The binder covered a patch of an 8-oxo-dGTP diphosphatase from Legionellales where an exposed β-strand ran between a helix and a neighbouring strand. Such a surface offers backbone groups for hydrogen bonding as well as side chains for packing.

Target sequence: MASTSQVSVAIGVIRQDASILVTRRLPSVDCPNLWEFPGGKMQQHETVEAGLARELYEEINIQVVSCRPVVQFRHVYSHAIVTAYVYLIQHYLGEPKSIEGQQMQWVTLEEILDLNMLDANKVIISQL

The starting 63-residue minibinder, the first lead: MKEEVVEEILELIERDEIREAVELMQRYGGKNPPPPLIKVDDRYLFNGKRVTKEELKEKLKNA

Predicted starting complex, target first:
């Protein structure tokens, strides 16, 4: 087995009324075309909160103003152990829009059940 | 930043009006992302660094 890398990711749950914002992974990345909550890998020397804010700005054009933690979990993949830090975004500036080309959709919890979601993100759904 | 503006920002933070505080900060410090202040649960991230509310007040008074 190749050495297992360890990666930390920050994930934002953004609600508007009964809907939650999801994005679809690009065809060119690992686990392509699956839906997920927006977020990404933390950079070196970056706090989780700073990484969350940066990733949400880069992907969906929002500036996080307040948030709170929801859940933290680890998921073991064949080549990586991922630690996910999940935050509920309470307030933000700007209007969400796709900056990096991912499909973006507001969905209810009922609608999420019909989406092809990245498996690790199903843990997040159970906490909502 | 003028002392009067700093006091207004501090009052907004005391009232937990964080969006308004950030908007006022951005008027004087520029709108470059990320925002200068993010409230995380009962704590704060100021210019990318974790700070307590008291530390935040001190940093704002010295800006």
């Amino acid at each position: 087995m190749a050495s297992t890398s360890q990666v930390s990711v920050a994930i934002g749950v953004i609600r508007q009324d009964a809907s939650i914002l999801v994005t679809r992974r690009l065809p060119s990345v690992d686990c392509p075309n699956l839906w997920e909550f927006p977020g990404g890998k933390m950079q070196q020397h970056e706090t989780v909160e700073a990484g969350l804010a940066r990733e949400l700005y880069e992907e969906i054009n929002i500036q996080v103003v307040s948030c709170r933690p929801v859940v933290q979990f680890r998921h073991v993949y064949s080549h990586a152990i991922v630690t996910a830090y999940v935050y509920l975004i309470q307030h933000y500036l700007g209007e969400p829009k796709s900056i990096e080309g991912q499909q973006m959709q507001w969905v209810t919890l009922e609608e999420i059940l019909d989406l092809n979601m990245l498996d690790a993100n199903k843990v997040i759904i159970s906490q909502l | 930043m003028k002392e009067e503006v700093v006091e207004e920002i501090l009052e907004l933070i005391e009232r937990d009006e964080i969006r308004e505080a950030v908007e006022l900060m951005q008027r004087y410090g520029g709108k470059n992302p990320p925002p200068p202040l993010i409230k995380v649960d009962d704590r704060y991230l100021f210019n990318g660094k974790r700070v307590t509310k008291e530390e935040l007040k001190e940093k704002l008074k010295n800006a």

All structures and binding changes here were computed, not measured, and reflect how a model judged each variant's interface. Substituted residues always belong to the binder, and their contact partners to the target.

## Variant 1: Pro33Tyr and Val40Trp

In the binder's loop, Pro33 rested on target Tyr57 and Gln63, and Val40 on Glu49 and Cys67. The variant was predicted to bind far more weakly. Tyr33 found no stable partner. Trp40 reached Val48, Leu52 and Tyr87 as well, but other binder contacts with Thr47, Ala50 and Arg68 vanished. The large indole may have pushed its neighbours away.

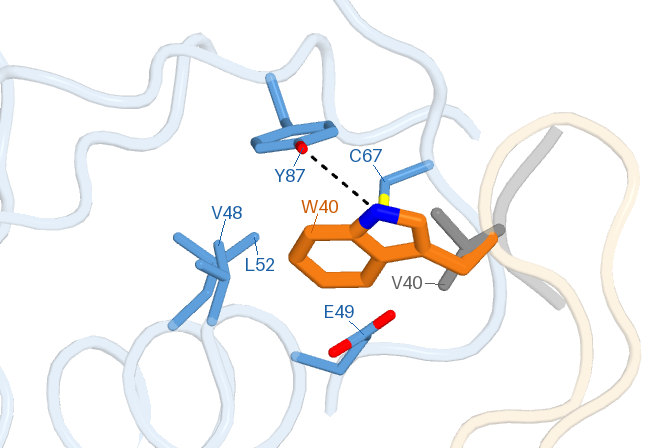
Val40Trp beside target Glu49, Cys67 and Tyr87, with the old side chain gray, the new one orange and target residues blue. Here and below, any dashes link polar atoms that lie close in one sampled model; the text counts only contacts that most of the models share.

## Variant 2: Pro35Ile and Leu37Phe

Loop residue Pro35 lay against target Gln63, while Leu37 only grazed Val64 and Val65. These substitutions were expected to hurt. Ile35 hydrogen-bonded to Gln63 through its backbone and Phe37 met Val65, but binder Gln26 lost its bond to Gln63, and Arg19 and Glu23 stopped packing on Leu93. The loop's gains perhaps came at the expense of the binder's second helix.

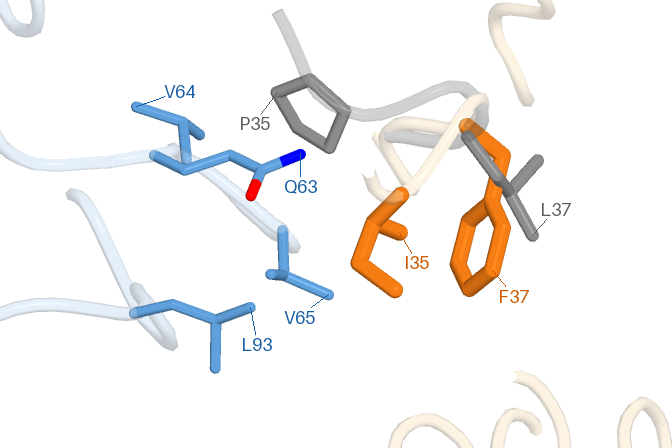
Pro35Ile and Leu37Phe near target Gln63, Val64 and Val65.

## Variant 3: Glu23Leu and Arg50His

Glu23, in that helix, touched target Leu93. Arg50, in the second strand, touched Thr47 and formed a salt bridge with Glu49. Predicted binding was essentially unchanged, and the lead stayed. Leu23 still met Leu93 and His50 hydrogen-bonded to Glu49, so each plausibly did its predecessor's job.

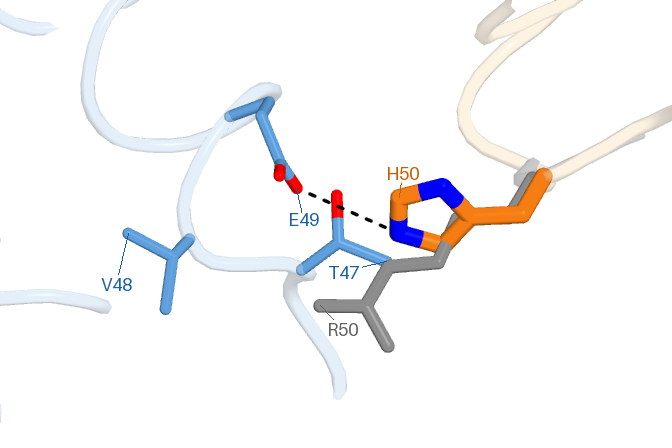
Arg50His with target Thr47 and Glu49.

## Variant 4: Leu45Phe and Arg50Gly

Leu45, in the first strand, sat against target Glu49 and Ala50, near Arg50's salt bridge. The pair was predicted to impair binding. Phe45 kept only Glu49, and Gly50 held no lasting contact. Leaving the acidic Glu49 without its polar partner probably contributed.

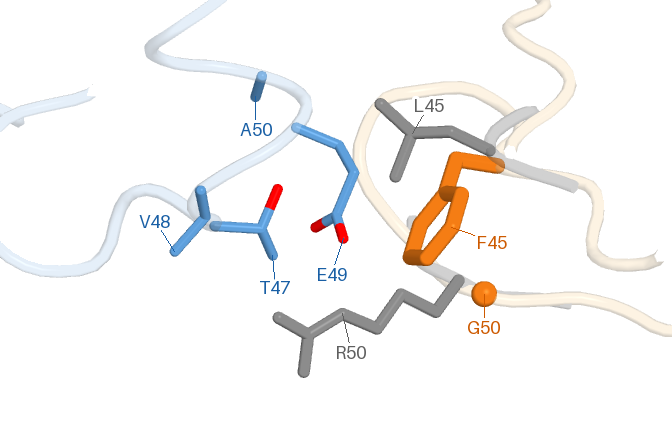
Leu45Phe and Arg50Gly opposite target Thr47, Glu49 and Ala50.

## Variant 5: Val40Tyr and Asp41Trp

Next to Val40's contacts with target Glu49 and Cys67, Asp41 made a backbone hydrogen bond with Cys67 and touched Arg68 and Pro69. Much weaker binding was predicted, and the model could not place the binder reliably. Two adjacent aromatics may have been too bulky for the backbones to pair.

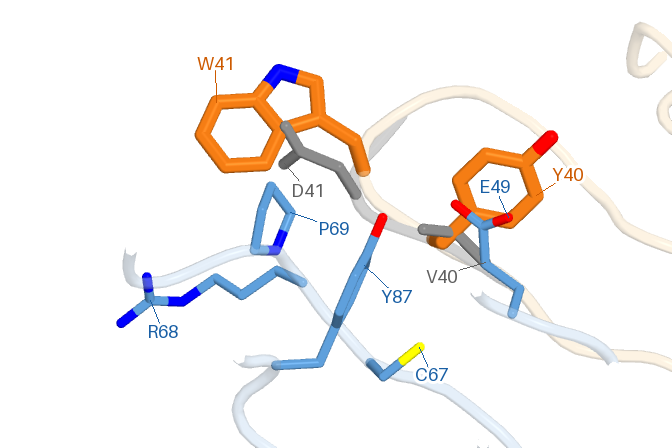
Val40Tyr and Asp41Trp by target Glu49, Cys67, Arg68 and Pro69.

## Variant 6: Pro33Leu and Ile38Asn

Pro33 contacted target Tyr57 and Gln63, and Ile38, further along the loop, contacted Val64. The substitutions were expected to hurt badly. No dependable pose emerged. Losing proline's rigidity or putting a polar amide at a hydrophobic contact could each have been responsible.

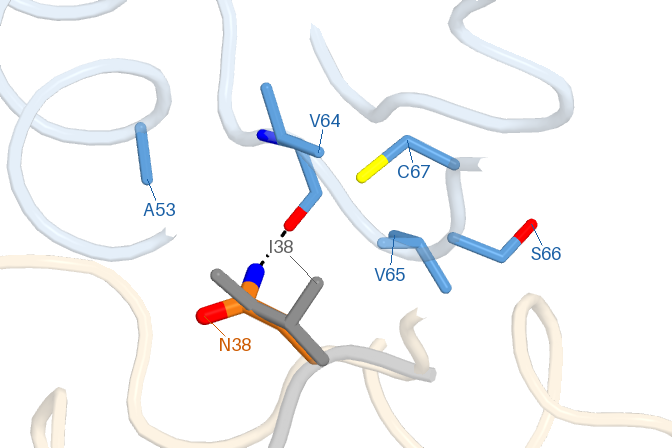
Ile38Asn near target Val64, Val65 and Cys67.

## Variant 7: Ile38Leu and Leu45Val

Ile38 leaned on target Val64, and Leu45 on Glu49 and Ala50. Though both substitutions were conservative, the variant was predicted to bind more weakly. Leu38 spread across Glu49 and Val64 through Cys67, but Val45 missed Ala50 and binder Pro33 lost both partners. The contacts gave no clear explanation.

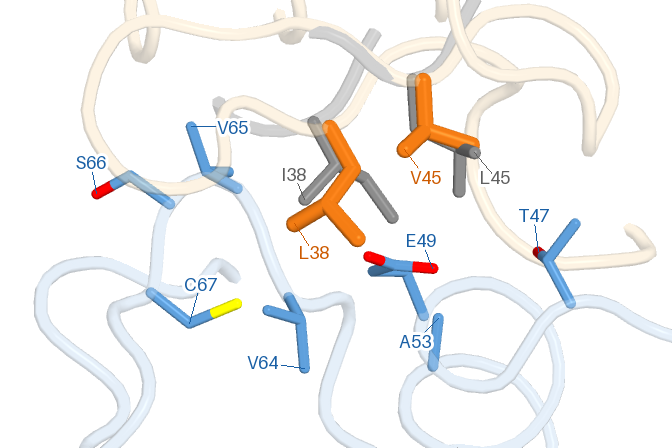
Ile38Leu and Leu45Val against target Glu49 and Val64 through Cys67.

## Variant 8: Arg19Asp and Leu37Thr

From the second helix, Arg19 hydrogen-bonded to the backbone of target Tyr92 and lay on Leu93. Leu37 brushed Val64 and Val65. This combination was predicted to impair binding severely, leaving the binder's position uncertain. Aspartate cannot donate arginine's hydrogen bond, and both replacements offered less nonpolar surface, which may have mattered.

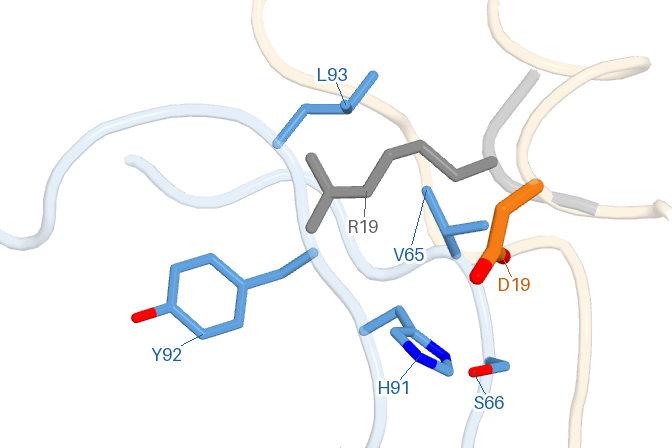
Arg19Asp, overlaid on the lead's pose, near target His91, Tyr92 and Leu93.

## Variant 9: Ile18Tyr and Pro35Ser

Ile18, also in the second helix, touched target Val65, and Pro35 touched Gln63. The variant was predicted to bind more tightly and became the current lead. Tyr18 packed against His91, while Ser35 had no steady partner. Binder Gln26 and Pro33 let go of the target, but Pro36 took up Gln63, and Leu37 gained Glu49 and a backbone hydrogen bond with Val64. Serine may have freed the loop to extend its strand pairing, though the tyrosine could equally have supplied the benefit.

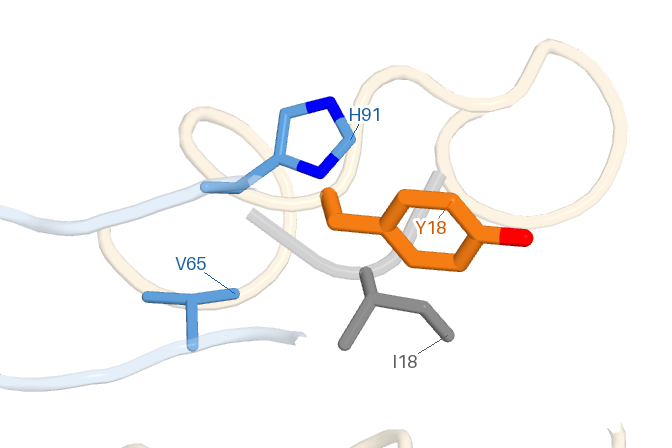
Ile18Tyr with target Val65 and His91.

## Variant 10: Arg19Gln and Leu45Phe

In the new lead, Arg19 rested on target Leu93 and Leu45 just skimmed Glu49. A steep loss of binding was predicted. Gln19 and Phe45 both contacted those same partners, although binder Glu23 left Leu93 and Lys39 left Ser66. Such modest shifts did not account for so large an effect.

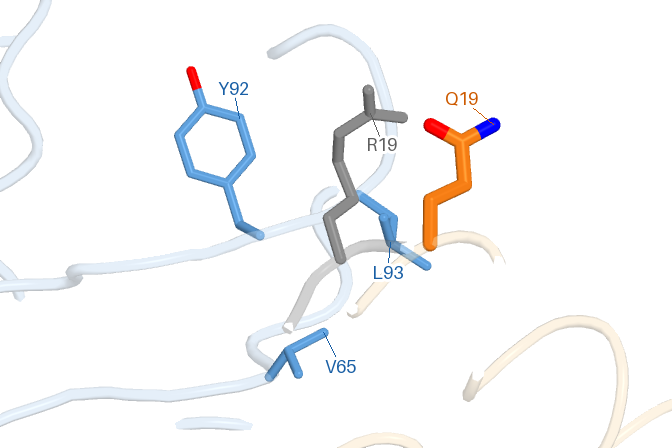
Arg19Gln beside target Tyr92 and Leu93.

## Variant 11: Val22Pro and Glu23Lys

These helical neighbours touched target Val65 and Leu93, respectively. Replacing them was expected to hurt greatly. The binder shifted, with Pro22 scarcely reaching Leu93 and Lys23 holding nothing, although binder Arg43 gained a salt bridge with Glu49. Proline lacks the amide hydrogen that a helix needs, so it probably distorted this one.

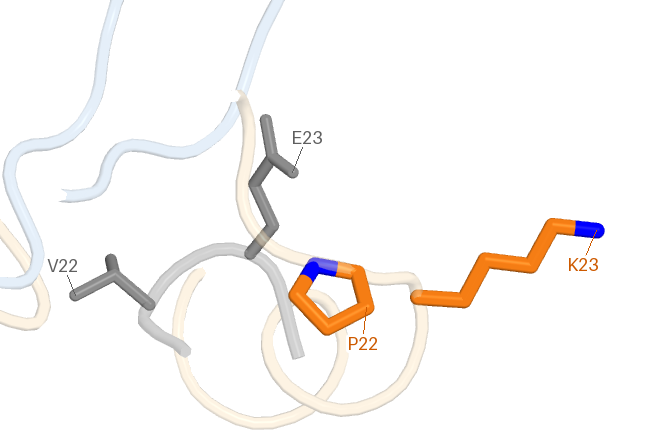
Val22Pro and Glu23Lys, with the lead overlaid on the variant's pose and no target residue near enough to draw.

## Variant 12: Arg19Val and Asp41Gly

Arg19 lay on target Leu93, while Asp41 touched Pro69 and paired its backbone with Cys67. The substitutions were predicted to improve binding, and this variant became the current lead. Val19 joined binder Tyr18 on His91. Gly41 gave up Pro69 but kept the backbone bond. Compact nonpolar packing may have suited His91, and the aspartate side chain appeared dispensable, but their separate effects were unknown.

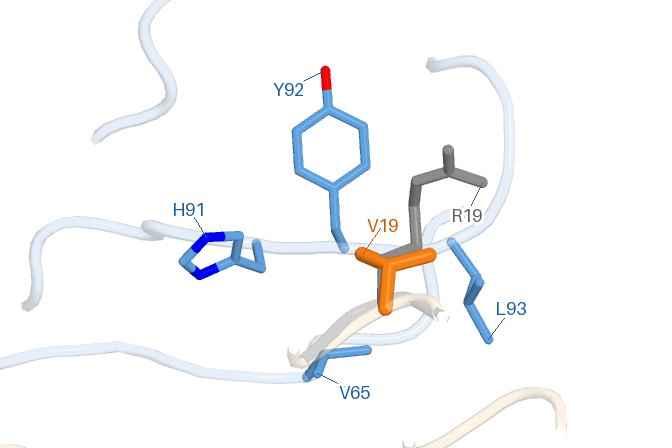
Arg19Val among target Val65, His91 and Leu93.

## Variant 13: Leu37Val and Leu45Val

Both leucines now packed against target Glu49, and Leu37 also held Val64 through side chain and backbone. With both shortened, the design was predicted to bind more weakly. Val37 retained Val64, but neither valine maintained contact with Glu49. Leucine's extra carbon probably supplied the reach to the target's helix.

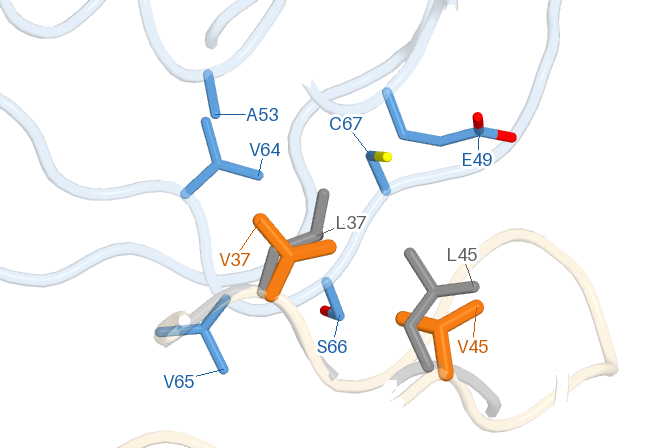
Leu37Val and Leu45Val near target Glu49 and Val64.

## Variant 14: Leu37Val and Val40Phe

Leu37 spanned target Glu49 and Val64, and Val40 nestled among Glu49, Cys67 and Tyr87. Far weaker binding was predicted, without a trustworthy pose. The previous variant had stayed docked with Val37, which pointed to Phe40, probably another ring too large for this site.

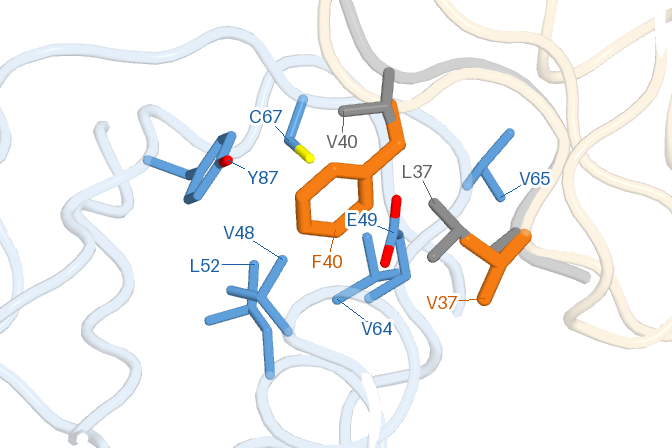
Leu37Val and Val40Phe with target Glu49, Val64, Cys67 and Tyr87.

## Variant 15: Leu37Glu and Arg50Gln

Target Glu49 was held by both Leu37's packing and Arg50's salt bridge. The pair was expected to hurt substantially. Glu37 kept the Val64 contacts and touched Ala53, but left Glu49, and Gln50 found no lasting partner. Adding a negative charge near Glu49 while removing a positive one was probably unfavourable.

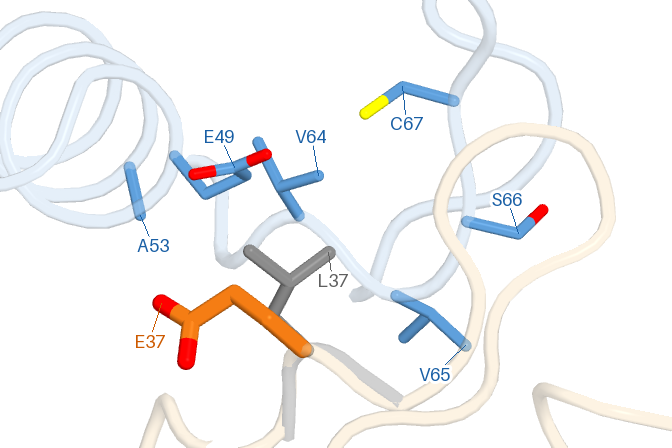
Leu37Glu near target Glu49, Ala53 and Val64.

## Variant 16: Leu37Lys and Ile38Arg

Leu37 and Ile38 formed backbone hydrogen bonds with target Val64 and Val65, respectively, and Leu37 also touched Glu49. The substitutions were predicted to impair binding sharply, and no convincing placement was found. Long, charged side chains probably suited this largely nonpolar stretch poorly, despite the nearby glutamate.

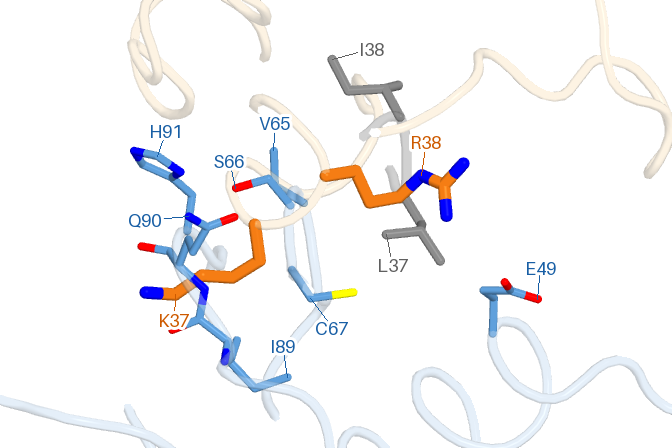
Leu37Lys and Ile38Arg, overlaid on the lead's pose, by target Glu49 and Val65 through Cys67.

## What the predictions favor

Variant 12 was the best overall, carrying Ile18Tyr, Arg19Val, Pro35Ser and Asp41Gly. Its interface was modelled with confidence, and it was predicted to bind far more tightly than the starting design.

Final sequence: MKEEVVEEILELIERDEYVEAVELMQRYGGKNPPSPLIKVGDRYLFNGKRVTKEELKEKLKNA

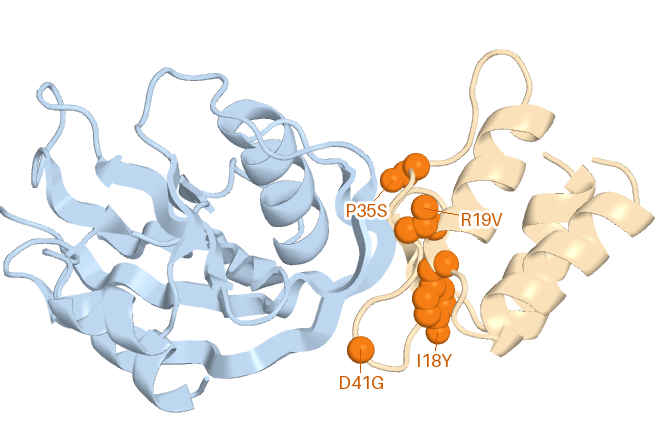
The final complex, with the target pale blue, the binder pale orange and side chains that differ from the start as orange spheres.

The predictions favored a binder whose residues 37 to 41 paired backbone to backbone with target Val64, Val65 and Cys67. That segment did best with medium-sized aliphatic side chains at Leu37, Ile38 and Val40, while glycine sufficed at 41. On one flank, binder Tyr18 and Val19 covered target His91, Val22 met Val65, and glutamate or leucine at 23 met Leu93. On the other, target Glu49 was best served by packing from binder Leu37, Val40 and Leu45, plus a polar partner at 50, either arginine or histidine.

Because substitutions came in pairs, the warnings remained inferences. The predictions argued against aromatics at binder position 40, polar or charged residues at 37 and 38, shortening or enlarging the leucines at 37 and 45, and proline within the second helix. Extra contacts alone did not ensure tighter predicted binding.